Nanobody design against an SRPBCC domain-containing protein

The target, an SRPBCC domain-containing protein from an Anaerolineales bacterium: MATVDEIRREIELPHRPDRVWQAITDPTQVAQWFGDHVSYELTPGAPMHMAWDQFGEVSGRIEVVEPTSRFAFRWRATGVPESEPMTARNSTLVTYYLDAIPAGTRLIVSETGFATLPEALRIAALRENNHGWDVELAEFLAYLKGGPA

The starting nanobody: EVQLLESGGGLVQPGGSLRLSCAASGRTDGLKAMGWFRQAPGKGREFVATIIILFDSTYYGDSVKGRFTISRDNSKNTAYLQMNSLRAEDTAVYYCAAAEKLDRFNPGKFGFAYWGQGTQVTVSS

This is the structural model for those sequences.
């Protein structure tokens, strides 16, 4: 049996790529659909912090910034404390791919690196992050339509 | 306004199967999830299953995993609960529910604002 390494979601959005780019990369906008507090400079190598008020914090690093095309960050897996140095054995890579299409933008969200996690951590992270992407992408669609006031 | 109408309840022997249906009508455009809850006599309401409309992703309460399957027919705005290997402890009134808000961490705590009237399932020898 192959070890699962990736969570992948694809959606087509009726919005231009530059609008979608800002919504996934601008921390002020990201905080409207993906977390409650989001902090980073949009620069490869920069530290990244996110928090959900009632559940916890995660930290990581911005990896790729290719405007309107590709944005990536690496973050600690669920249950890994911030006090542990980030490594391939305790983190995964999130990559957003944007393609222009006639109706707007095709967005692919890919989280990889689960195969390098210890088994118990991998199982929990896959379960929790599959649910998380379903929820967050539904909230993203609502945000793009105008979102909550 | 969203209205939910359950059907398919009844009496079944232990080990048997039953399929519940829930038809949604009204202003369904804003719904993000449909789900099922149940309430046995003298107990609180228990999360059974939910399906997220965007990806048809499914989530189950621990007591029903592996035995129950939630599904959806988008063309009919209808959710189904296939219940297999039924046990006496599955006896309850089953409620369909629908949500316009999701919870990032707990599928049983979505903002289920719309509820059906319930359908009785009785598992008895």
């Amino acid at each position: 049996m192959a070890t699962v390494d990736e969570i992948r979601r694809e959606i087509e959005l009726p919005h231009r790529p530059d609008r979608v780019w800002q919504a996934i990369t601008d921390p002020t906008q990201v905080a409207q659909w993906f977390g409650d507090h989001v902090s980073y400079e949009l620069t490869p190598g920069a530290p990244m912090h996110m928090a959900w008020d009632q559940f916890g914090e995660v930290s990581g690093r911005i990896e790729v910034v290719e405007p309107t095309s590709r944005f990536a960050f690496r973050w600690r897996a669920t249950g890994v404390p911030e006090s542990e140095p980030m490594t391939a054995r305790n983190s995964t890579l999130v990559t957003y791919y944007l393609d222009a299409i006639p109706a707007g933008t095709r967005l692919i969200v890919s989280e990889t690196g689960f195969a390098t996690l210890p088994e118990a951590l991998r199982i929990a992270a896959l379960r929790e992050n599959n649910h998380g992407w379903d929820v967050e992408l539904a909230e993203f669609l609502a945000y793009l339509k105008g979102g909550p006031a | 306004e969203v209205q939910l109408l359950e059907s398919g309840g009844g009496l079944v022997q232990p080990g048997g199967s039953l399929r519940l249906s829930c038809a949604a009508s009204g202003r369904t455009d804003g719904l993000k999830a449909m789900g099922w809850f149940r309430q046995a006599p003298g107990k609180g309401r228990e999360f059974v299953a939910t399906i997220i409309i965007l990806f048809d992703s499914t989530y189950y309460g621990d007591s029903v995993k592996g035995r129950f399957t939630i599904s959806r027919d988008n063309s009919k705005n209808t959710a189904y609960l296939q219940m297999n290997s039924l046990r006496a402890e599955d006896t309850a009134v089953y409620y369909c529910a629908a949500a316009e808000k999701l919870d990032r961490f707990n599928p049983g705590k979505f903002g289920f604002a719309y509820w059906g009237q319930g359908t009785q399932v009785t598992v008895s020898s």

The site centers on a helical stretch of the target between E128 and A142, flanked by strand residues R9, E10, I11, W52 and F55. The nanobody meets it with all three CDR loops. Residues are numbered sequentially along each chain, with no antibody numbering scheme. Every structure and binding outcome here comes from computer prediction, and none from measurement. Each variant carries a replacement in the binder and is compared with the parent, the best design up to that point.

1. Problem: What does D103N in CDR3 do to the starting design? Solution: It is predicted to diminish binding. Binder D103 hydrogen-bonds to target H131 through a backbone contact, whereas the variant cannot be placed on the target with confidence. Asparagine keeps the backbone and roughly the same size, so the old contact does not explain the loss. The negative charge may help organize the loop. D103 stays.

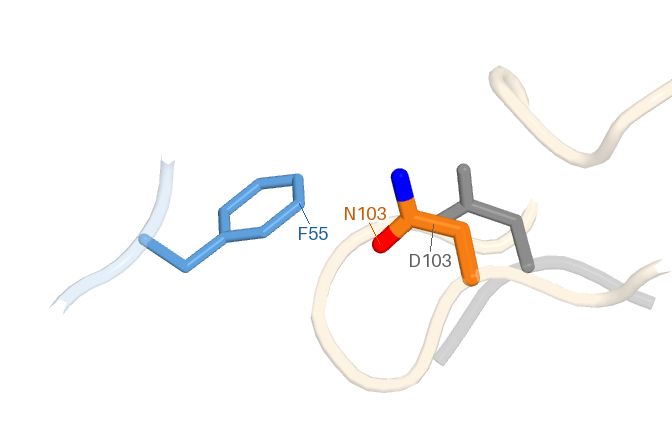
D103N near target F55, with the old side chain in gray, the new one in orange and target residues in blue. Each close-up shows one of several predicted models, with close polar atoms joined by dashes; the discussion ignores those that don't recur across predictions.

2. Problem: How does L102G, one position earlier in CDR3, fare? Solution: Predicted binding is greatly diminished. Binder L102 rests against V135 on the target helix, and with glycine no reliable bound arrangement emerges. Glycine removes the hydrophobic side chain and frees the backbone, either of which could unsettle the loop. The parent is kept.

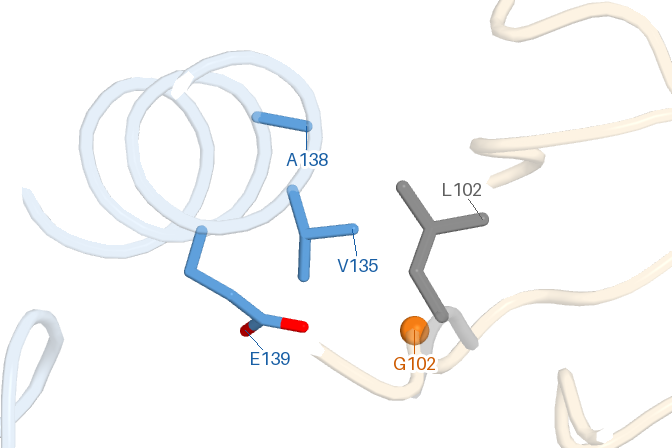
L102G with target V135, A138 and E139.

3. Problem: What follows from N106D in CDR3? Solution: This replacement is predicted to boost binding. Binder residue 106 only grazes target H131, both as asparagine and as aspartate, so direct contacts do not account for the gain. The added charge might favor a useful loop shape. N106D is carried forward into the new parent.

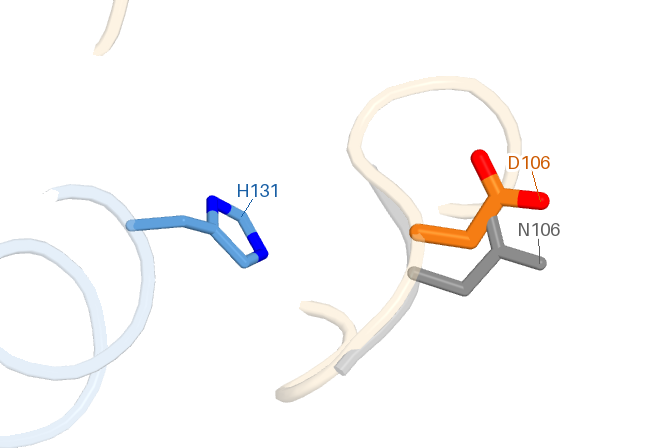
N106D beside target H131.

4. Problem: What is the effect of F105V in CDR3? Solution: Predicted binding is essentially unchanged. In this parent, binder F105 lies against target F55, and valine keeps that contact. A small hydrophobic side chain appears to serve about as well as a ring on this patch. With nothing gained, F105 remains.

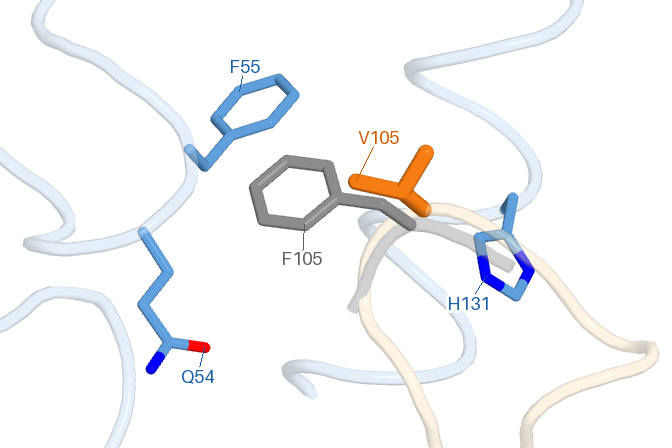
F105V with target Q54, F55 and H131.

5. Problem: What happens with L102I? Solution: The variant is predicted to diminish binding sharply. Where binder L102 sits against target V135, isoleucine leaves the placement of the nanobody uncertain. The two side chains have the same size and similar hydrophobicity, but isoleucine branches closer to the backbone. Taken with the glycine result, this suggests that the position needs leucine's particular shape. L102 is retained.

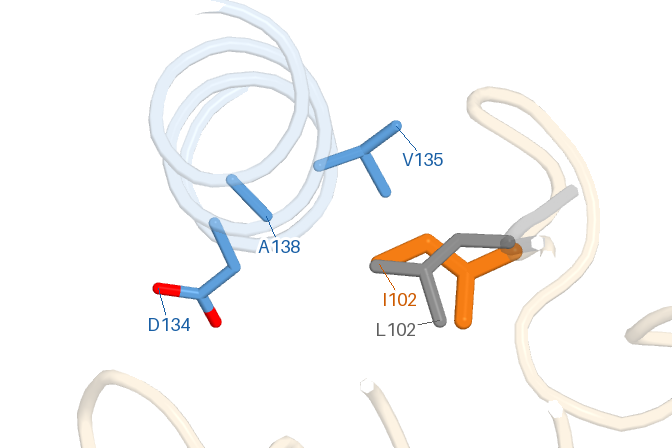
L102I with target D134, V135 and A138.

6. Problem: How does F110Y in CDR3 compare with the parent? Solution: A large boost in binding is predicted. Binder F110 leans on target H131, and tyrosine preserves that packing while adding a hydrogen bond to the same residue. Histidine suits such a partner, since its ring offers both a flat face and polar nitrogens. The backbone hydrogen bond between binder D103 and target H131 disappears, apparently an affordable trade. The parent becomes N106D+F110Y.

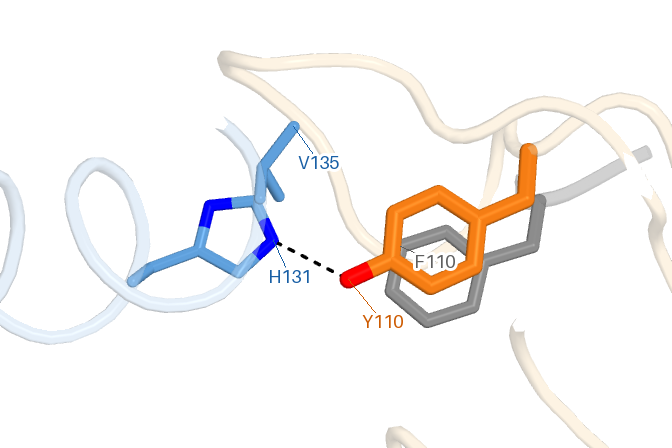
F110Y with target H131 and V135.

7. Problem: What does K32L in CDR1 do? Solution: It leaves predicted binding about level. Binder K32 forms a salt bridge with target E139, while leucine merely brushes target A138 and E139. Salt bridges exposed to water often contribute little overall, which may be why this one can go. The replacement is not adopted.

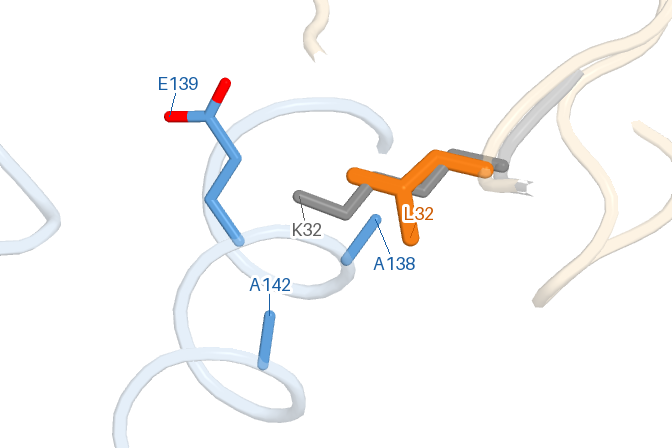
K32L with target A138, E139 and A142.

8. Problem: What comes of F112W in CDR3? Solution: Binding gets a predicted boost. Neither phenylalanine nor tryptophan at binder position 112 makes lasting contact with the target, so the interface offers no direct explanation. The larger ring may support CDR3 from within the nanobody. The parent is now N106D+F110Y+F112W.

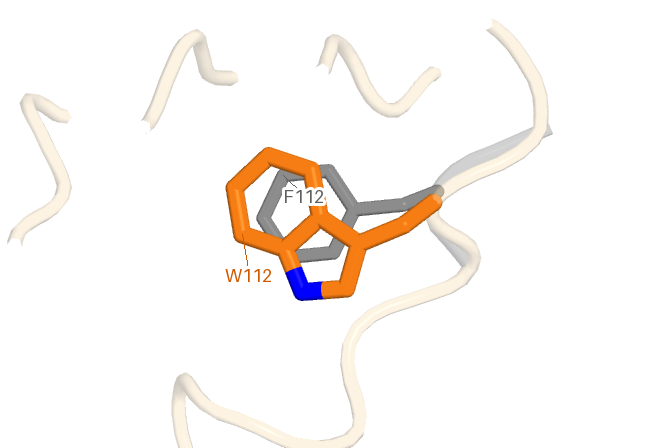
F112W, with no target residue near enough to be drawn.

9. Problem: How does F105I perform on this parent? Solution: No appreciable change in binding is predicted. Binder F105 here touches both W52 and F55 of the target, while isoleucine reaches only target F55. As with valine, a nonpolar contact with that residue seems sufficient, and the reach to target W52 appears to add little. F105 stays.

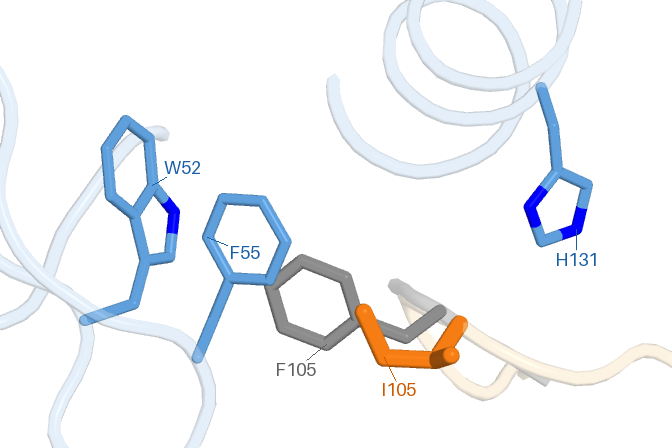
F105I with target W52, F55 and H131.

10. Problem: What does K32L do now that the parent includes F112W? Solution: Predicted binding again holds steady. The salt bridge to target E139 gives way to glancing contact with target A138, E139 and A142. Elsewhere, binder S57 gains packing against target D134, binder L102 gains a backbone hydrogen bond to target E139, and binder R104 gains a hydrogen bond to target N129. These may offset the loss, although the earlier K32L variant fares similarly without them. K32 is kept.

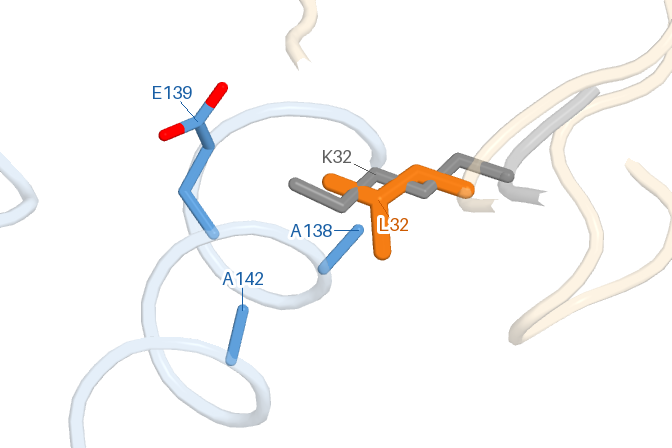
K32L in the parent carrying F112W, with target A138, E139 and A142.

11. Problem: What is the result of Y59F in CDR2? Solution: Removing the hydroxyl is predicted to diminish binding. Binder Y59 packs against target H131 and hydrogen-bonds to that residue's backbone and to target D134. Phenylalanine keeps only the packing. Since the ring is otherwise the same, the lost hydrogen bonding is the likely cause. The parent stands.

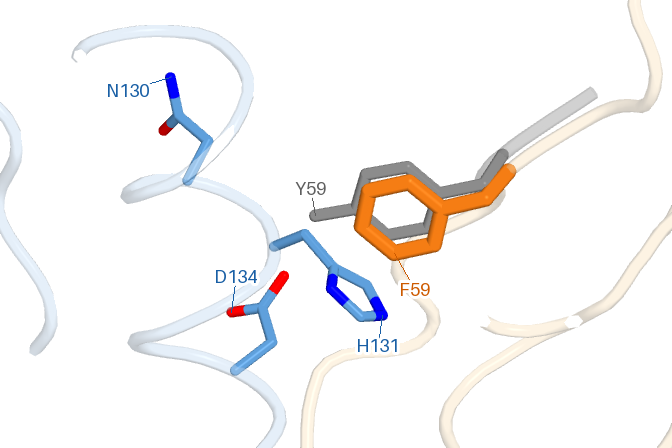
Y59F with target N130, H131 and D134.

12. Problem: How does the design respond to I52T in CDR2? Solution: Its predicted binding is diminished. Binder I52 presses against target D134, which the smaller, more polar threonine hardly reaches. Other contacts vanish too: the salt bridge from binder K32 to target E139, the hydrogen bond from binder Y59 to the target H131 backbone, and the packing of binder F105 on target W52. Isoleucine's bulk may therefore help seat the whole interface, even though its neighbor on the target is charged. I52 remains.

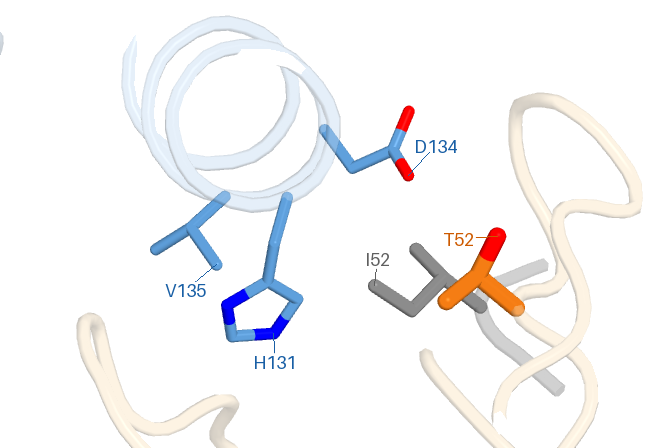
I52T with target H131, D134 and V135.

13. Problem: What does Y110V bring? Solution: It is predicted to diminish binding severely. Binder Y110 both packs against and hydrogen-bonds to target H131, whereas valine has no persistent contact with the target. Binder D103 regains its backbone hydrogen bond to target H131, and binder R104 now touches target V135, but these do not make up the difference. The results at this position suggest that a ring supplies reach and a hydroxyl adds a polar anchor. Y110 is retained.

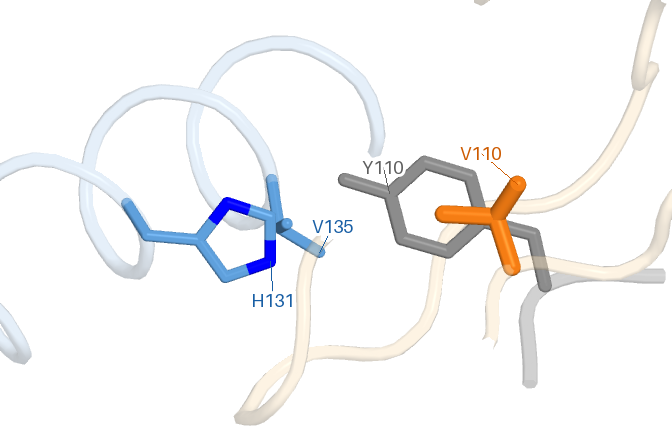
Y110V with target H131 and V135.

14. Problem: How does Y59L fare? Solution: Diminished binding is the prediction. Leucine still lies against target H131 but cannot reproduce the hydrogen bonds of binder Y59 to the target H131 backbone and D134. Binder P107 also loses its packing on target H131, while binder K32 gains packing on target E139. Phenylalanine and leucine both lack the hydroxyl, which suggests that hydrophobic contact alone falls short here. Y59 stays.

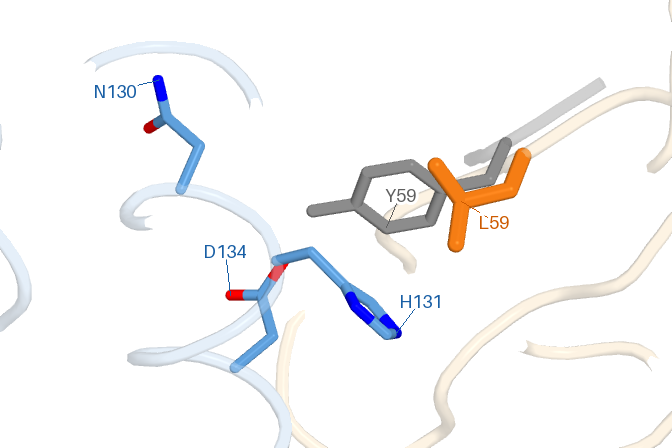
Y59L with target N130, H131 and D134.

15. Problem: What is the effect of L54V in CDR2? Solution: Predicted binding stays much the same. Binder L54 covers target L137, A138 and L141, and the shorter valine keeps A138 and L141 while losing L137. This nonpolar face of the helix seems to tolerate a somewhat smaller hydrophobic partner. The parent is unchanged.

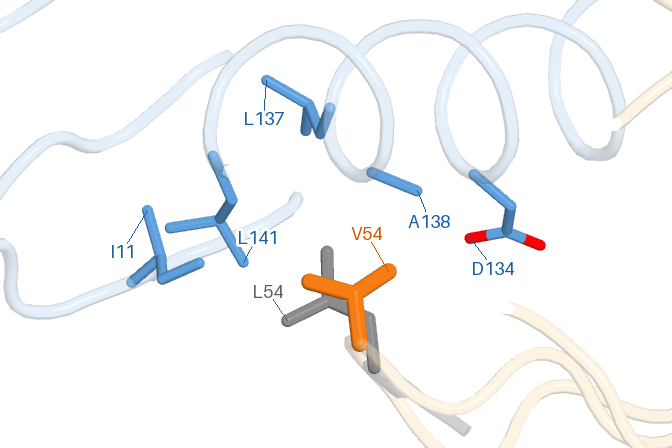
L54V with target I11, D134, L137, A138 and L141.

The best design overall is N106D+F110Y+F112W. It has a confidently modelled interface and is predicted to bind far better than the starting nanobody.

Its sequence: EVQLLESGGGLVQPGGSLRLSCAASGRTDGLKAMGWFRQAPGKGREFVATIIILFDSTYYGDSVKGRFTISRDNSKNTAYLQMNSLRAEDTAVYYCAAAEKLDRFDPGKYGWAYWGQGTQVTVSS

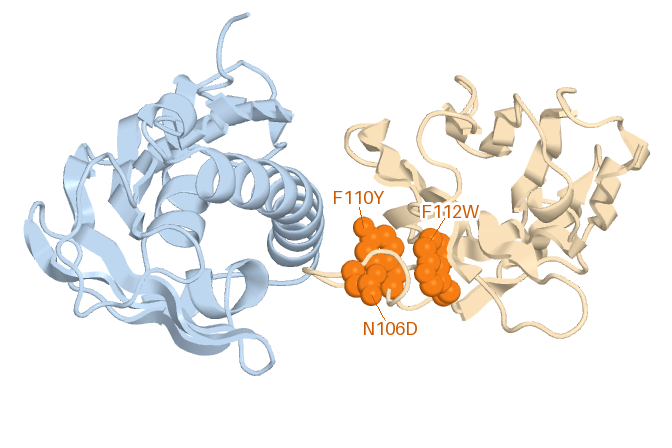
The final complex, with the target in pale blue, the binder in pale orange and the side chains that differ from the start as orange spheres.

What does this target want from a binder? The predictions favor close engagement of target H131, D134 and V135. Binder positions 59 and 110 do best with tyrosine, which combines ring packing on H131 with hydrogen bonding. Binder position 102 favors leucine against V135, and position 52 favors isoleucine over threonine against D134. Aspartate at binder positions 103 and 106 and tryptophan at 112 are also preferred, for reasons the contacts leave open.

Other modelled contacts go untested. Binder F55 lies against target R9, I11, D134 and L137, binder S57 hydrogen-bonds to target D134, binder R104 forms a salt bridge with target E136, and binder P107 rests on target H131. There is latitude at binder positions 54 and 105, where smaller hydrophobic side chains are tolerated, and at 32, where the salt bridge appears dispensable. The predictions argue against glycine or isoleucine at binder position 102, asparagine at 103, threonine at 52, and removing the hydroxyl from either of the tyrosines that meet target H131.